# Fitting a helical minibinder to a DUF1830 protein

A lone tryptophan sits on a strand of the target, a DUF1830 domain-containing protein from an unclassified Pseudanabaena. It belongs to a site of strands and loops that a 91-residue minibinder meets with its first and fourth helices. All structures here are predicted, and every verdict on binding is computed from their interfaces rather than measured.

Target sequence: MSKRCLCQYRNLERSVRVVRAASDKNCYIERSVFPQQYFVFWATRDTTLEVFSSLSAHLLLEDRISCDRLEVGEGDRDVF

Starting design: SEKERMKRKLLRVLKNNVKVAISLAEELGAKKEAAKFKRALRGADADLEKAIISFYNTLQALKAKNPGYAEQIDNDIDTAILLYNSLKALQ

The predicted pose of the binder on its target:
Amino acid sequence: MSKRCLCQYRNLERSVRVVRAASDKNCYIERSVFPQQYFVFWATRDTTLEVFSSLSAHLLLEDRISCDRLEVGEGDRDVF
Amino acid sequence: SEKERMKRKLLRVLKNNVKVAISLAEELGAKKEAAKFKRALRGADADLEKAIISFYNTLQALKAKNPGYAEQIDNDIDTAILLYNSLKALQ
């Protein structure tokens, strides 16, 4: 069983983004993420988060991010 | 234990993430409620539990008053719920 890690994505753009992640065994995620909002989720490290533009009638793929790049680090982050 | 460490990691992350909801509440005119919750985030976890419930109710009221923000506020409500559950998992 692939080990999951705790991931977070933050939308740093000025427009709403739609994010999507799925694996064959778990269909987890499709969600709008507003400017500056975070989205916290569990995923295997090789799961890909697809980031789509929501500025048109059609969602356009803007980025593909490996979830190992989204993993929350161990205990060193200040959260105030 | 590893489970306990992961639970505390999640709590820390959610305490940070919920600050976005505080900023939105300030923007939409609930400044006193936002300030109260912000203070509670810096305080003891025991006091935080009730503060999350109060802030959740503030977010629901803001959603009712600001329908154009409903989806954005719903994301912040989800974060508040996750924070509450994360806190309860450590008790």

Each mutation is made in the working design, meaning the best binder so far, and is judged against it.

## Helix 1 along the strands and tail

Q: How does the binder fare with tyrosine in place of Val20?

A: It underperforms in silico. Valine rests against the target's Gln36, Gln37 and Tyr38. Tyrosine keeps the glutamines but loses Tyr38, perhaps because its ring cannot settle where valine fits.

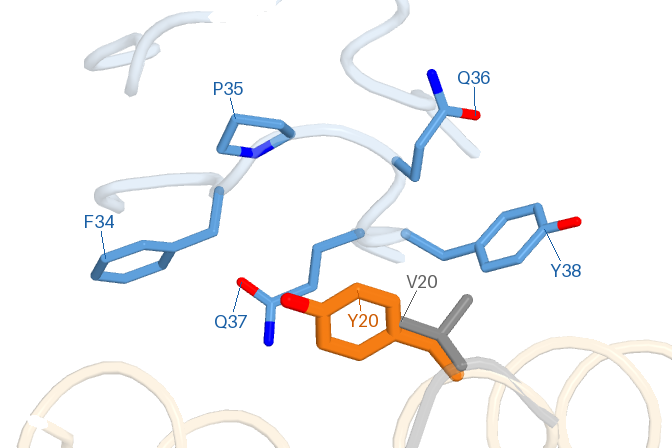
Tyrosine (orange) in place of Val20 (gray), with target residues in blue, including Gln36, Gln37 and Tyr38. Dashes in these pictures mark polar contacts in a single prediction; only those that persist from model to model count as bonds in the text.

Q: What does alanine in place of Lys19 do?

A: It is expected to hurt. Lysine has no steady partner on the target, whereas alanine touches target Phe80. Binder Arg12 and Asn16 also gain contacts with the target's tail, but Asn16 loses its hydrogen bond to target Tyr38, possibly a poor exchange.

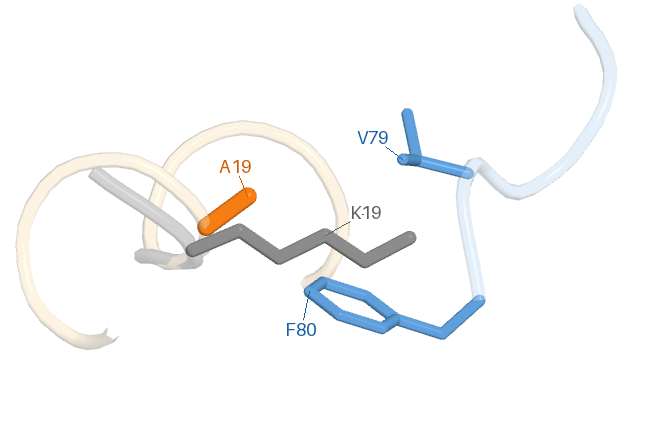
Alanine in place of Lys19, with target Val79 and Phe80.

Q: And alanine in place of Val13?

A: This design is a poorer predicted binder. Alanine still touches target Val72, but binder Lys9, Asn16 and Asn17 lose hydrogen bonds to the target. New contacts, including a salt bridge from Lys9 to target Glu71, apparently do not compensate.

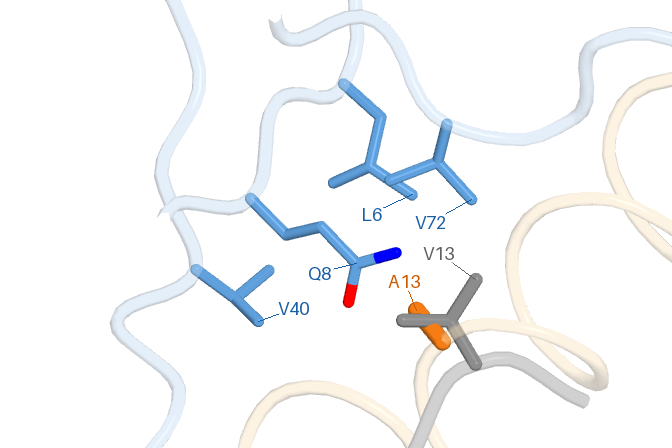
Alanine in place of Val13, with target Leu6, Gln8, Val40 and Val72.

Q: What follows from lysine in place of Leu10?

A: It is predicted to be severely damaging. Leucine lies against target Leu6, and with lysine the binder cannot be placed reliably. Burying a charge against a nonpolar surface is the likely cost.

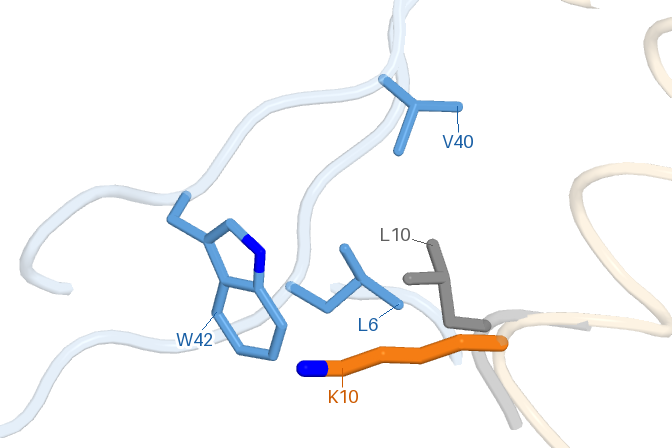
Lysine in place of Leu10, laid onto the earlier design's pose, with target Leu6, Val40 and Trp42.

Q: How about tyrosine in place of Lys9?

A: It is predicted to destabilize the complex greatly. Lysine lies along target Val72, hydrogen-bonds to its backbone and pairs with target Glu74. Tyrosine leaves the binder's position uncertain, plausibly because it lacks that flexible reach and positive charge.

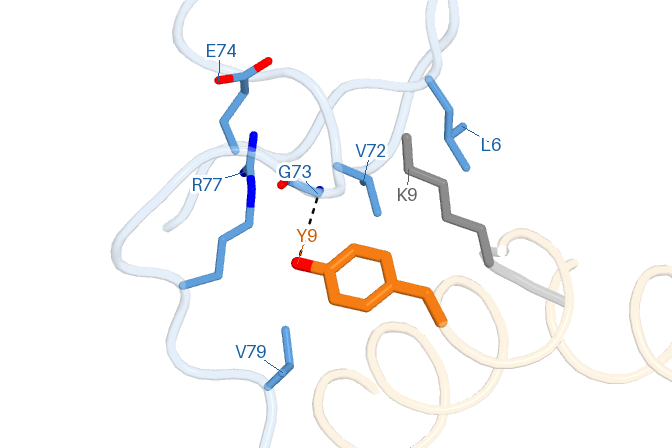
Tyrosine in place of Lys9, with target Val72, Gly73 and Glu74.

## Polar contacts on both helices

Q: What happens with glutamine in place of Asp78, on helix 4?

A: The design outperforms in silico and becomes the working design. Aspartate forms a salt bridge with target Arg31, which glutamine only grazes. The contacts do not explain the gain.

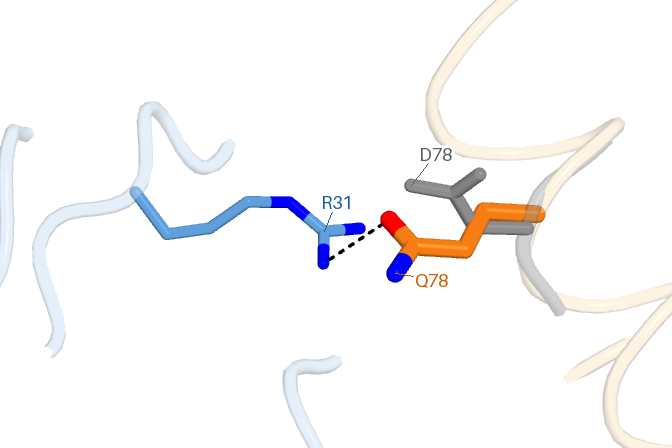
Glutamine in place of Asp78, with target Arg31.

Q: On helix 1, what does tyrosine in place of Asn16 do?

A: It is expected to hurt badly. Asparagine hydrogen-bonds to target Tyr38, while the mutant has no dependable arrangement on the target. The ring may be too bulky here.

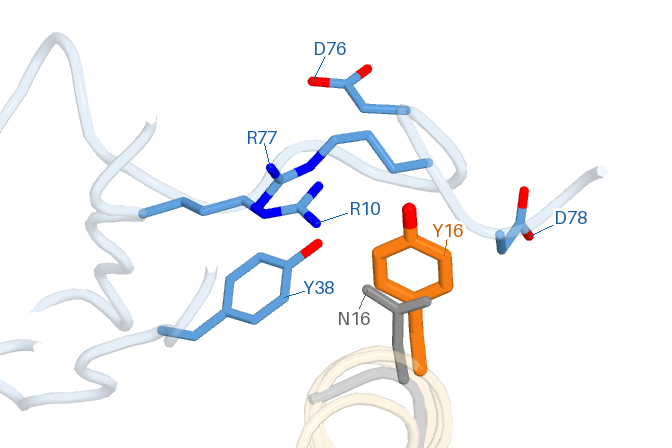
Tyrosine in place of Asn16, with target Arg10, Tyr38 and Asp78.

Q: How does tyrosine in place of Asn75 fare on helix 4?

A: It is predicted to be damaging. Asparagine hydrogen-bonds to the target's Arg31, Gln37 and Ser32 backbone. Tyrosine instead leans on target Arg31, Phe34 and Gln37 and bonds to the Tyr38 backbone. Binder Glu71 and Gln72 lose hydrogen bonds too, suggesting that the small amide supports a wider network.

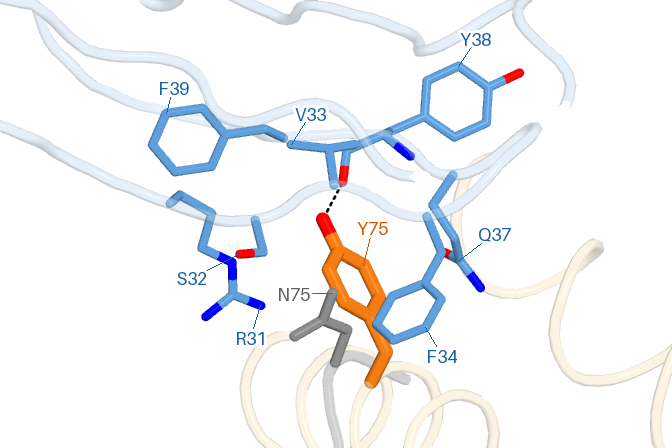
Tyrosine in place of Asn75, with target Arg31, Ser32, Phe34, Gln37 and Tyr38.

## The middle of helix 1

Q: What comes of histidine in place of Asn17?

A: The result is a poorer predicted binder. Histidine keeps asparagine's hydrogen bond to target Gln8 and its contact with Tyr38, and also reaches target Val40. These contacts leave the decline unexplained.

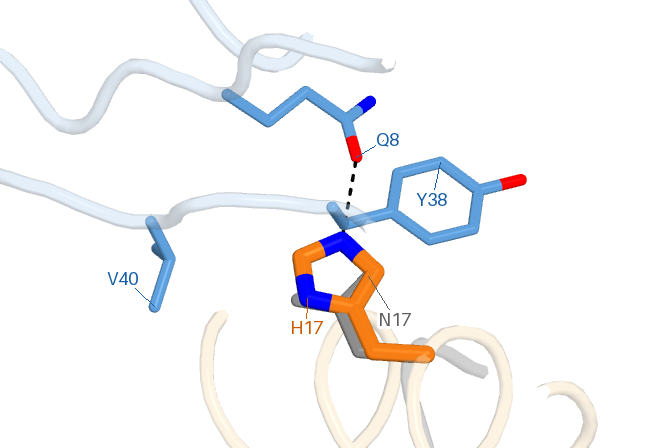
Histidine in place of Asn17, with target Gln8, Tyr38 and Val40.

Q: What about leucine in place of Val13?

A: It underperforms in silico by a wide margin. Leucine touches target Gln8 as well as Val72, but the binder shifts and its Lys9 loses hold of Val72. Since alanine also does worse, valine's size and shape seem to suit this space.

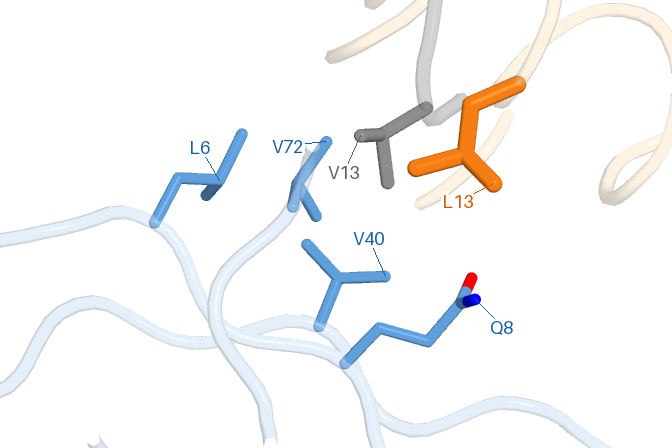
Leucine in place of Val13, with target Leu6, Gln8, Val40 and Val72.

Q: How does the binder respond to glutamate in place of Lys19?

A: The mutation is predicted to destabilize the complex sharply. Lysine makes no lasting target contact, yet glutamate leaves no trustworthy docking. Repulsion from target Asp78 may contribute, and the milder setback with neutral alanine fits a preference for positive charge.

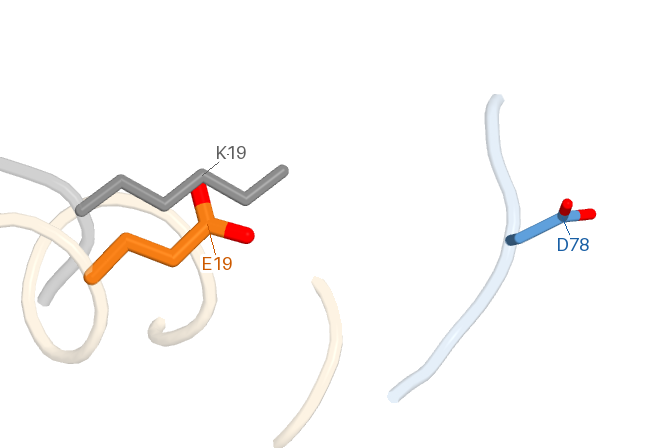
Glutamate in place of Lys19, with target Asp78.

## Helix 4 beside the target's Gln37

Q: What does phenylalanine in place of Asp76 do?

A: It is predicted to be highly advantageous, and it joins Gln78 in the working design. Aspartate's hydrogen bond to target Gln37 gives way to a ring lying against that residue, which may avoid the cost of stripping water from a charge.

Elsewhere, binder Glu2 and Lys9 gain salt bridges to target Lys3 and Glu71, respectively, and binder Val13 meets target Val40. Binder Leu10 leaves target Leu6, while binder Asn16 and Asn17 lose their respective hydrogen bonds to target Tyr38 and Gln8. The gain may therefore reflect more than local packing.

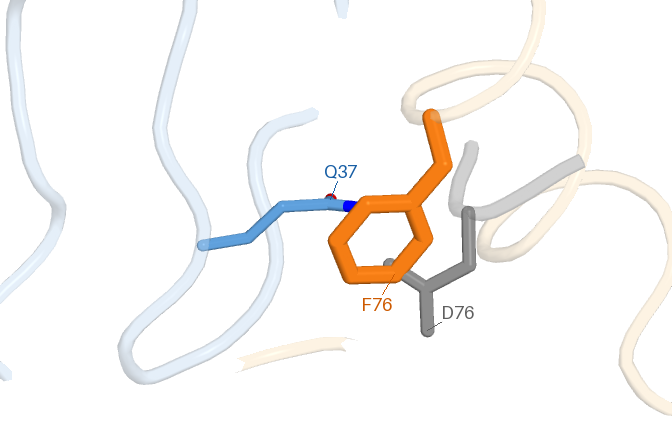
Phenylalanine in place of Asp76, with target Gln37.

## Helix 1 and the surface beyond the interface

Q: What is the effect of aspartate in place of Glu2, at the start of helix 1?

A: It is predicted to be tolerated, with no clear change, so Glu2 stays. The shorter acid loses the salt bridge to target Lys3, suggesting that this pair adds little.

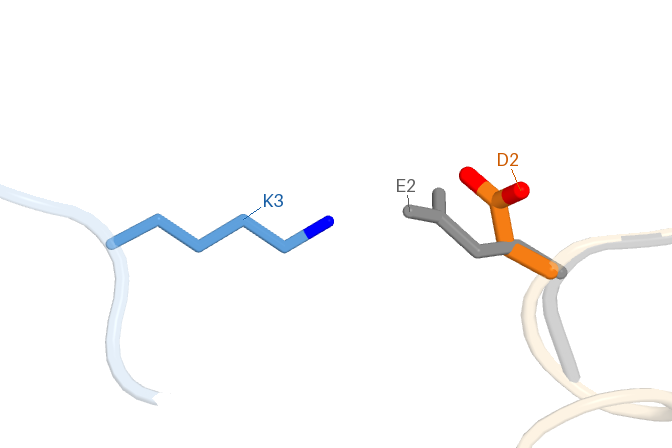
Aspartate in place of Glu2, with target Lys3.

Q: And aspartate in place of Asn16?

A: The design performs about equally in silico and is not kept. Like asparagine in the working design, aspartate hydrogen-bonds to target Gln8 and rests on Tyr38. Binder Asn17 regains its bond to Gln8, while binder Glu2 loses its pairing with target Lys3 and binder Ser86 its packing against target Trp42.

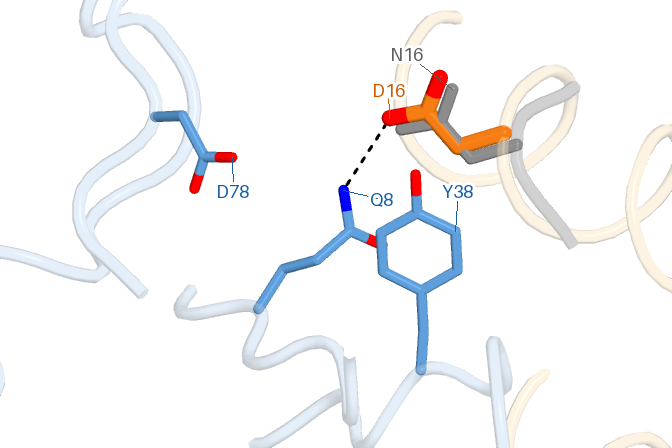
Aspartate in place of Asn16, with target Gln8, Tyr38 and Asp78.

Q: On helix 3, what does glutamate in place of Ala61 do?

A: It is expected neither to help nor to hurt, and Ala61 remains. Neither side chain holds a contact with the target, which probably explains the indifference.

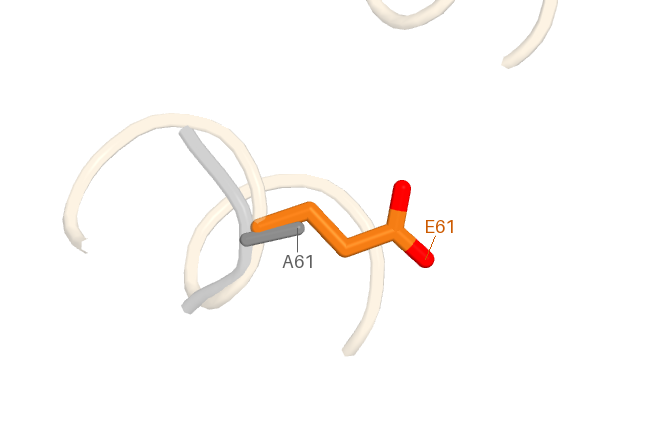
Glutamate in place of Ala61, with no target residue near enough to draw.

Q: How does glutamine in place of Asn16 fare?

A: It gives a comparable predicted binder, and the working design keeps Asn16. The longer amide preserves the hydrogen bond to target Gln8 and the contact with target Tyr38, so it seems to do the same job.

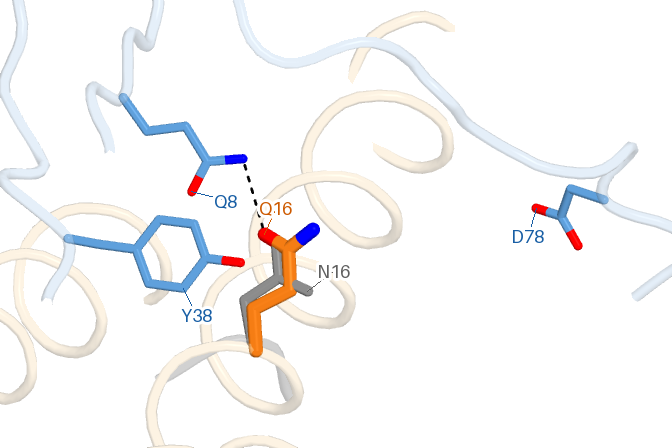
Glutamine in place of Asn16, with target Gln8, Tyr38 and Asp78.

## The whole interface

The best design carries phenylalanine in place of Asp76 and glutamine in place of Asp78, and is a far better predicted binder than the start.

Final design: SEKERMKRKLLRVLKNNVKVAISLAEELGAKKEAAKFKRALRGADADLEKAIISFYNTLQALKAKNPGYAEQIDNFIQTAILLYNSLKALQ

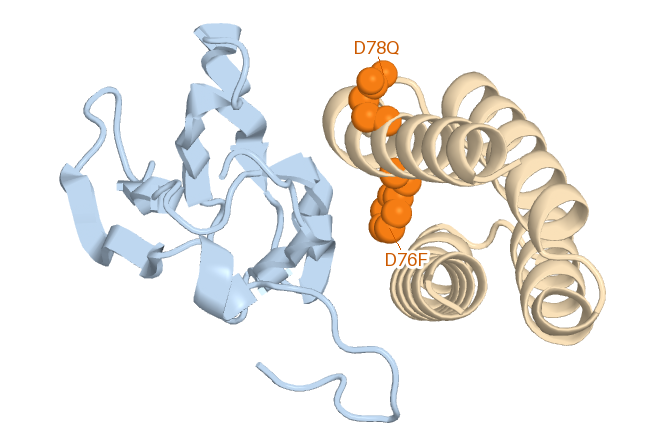
The final complex, with the target pale blue, the binder pale orange and its mutated side chains, Phe76 and Gln78, as orange spheres.

On helix 4, the predictions favor phenylalanine at 76 against target Gln37, neutral glutamine at 78 beside target Arg31, and a small amide at 75 that bonds to the target's Gln37 and Ser32 backbone. Binder Leu82 and Ser86, with Met6 from helix 1, cover target Trp42, although no mutation tests them.

On helix 1, they favor lysine at 9 for the target's acidic loop, nonpolar leucine at 10, compact valines at 13 and 20, asparagine at 17 and lysine at 19. Position 16 accepts asparagine, aspartate or glutamine beside target Gln8 and Tyr38.

The changes to avoid, by these predictions, are tyrosine at binder positions 9, 16, 20 or 75, histidine at 17, a smaller or larger side chain at 13, a positive charge at 10, and loss or especially reversal of the charge at 19.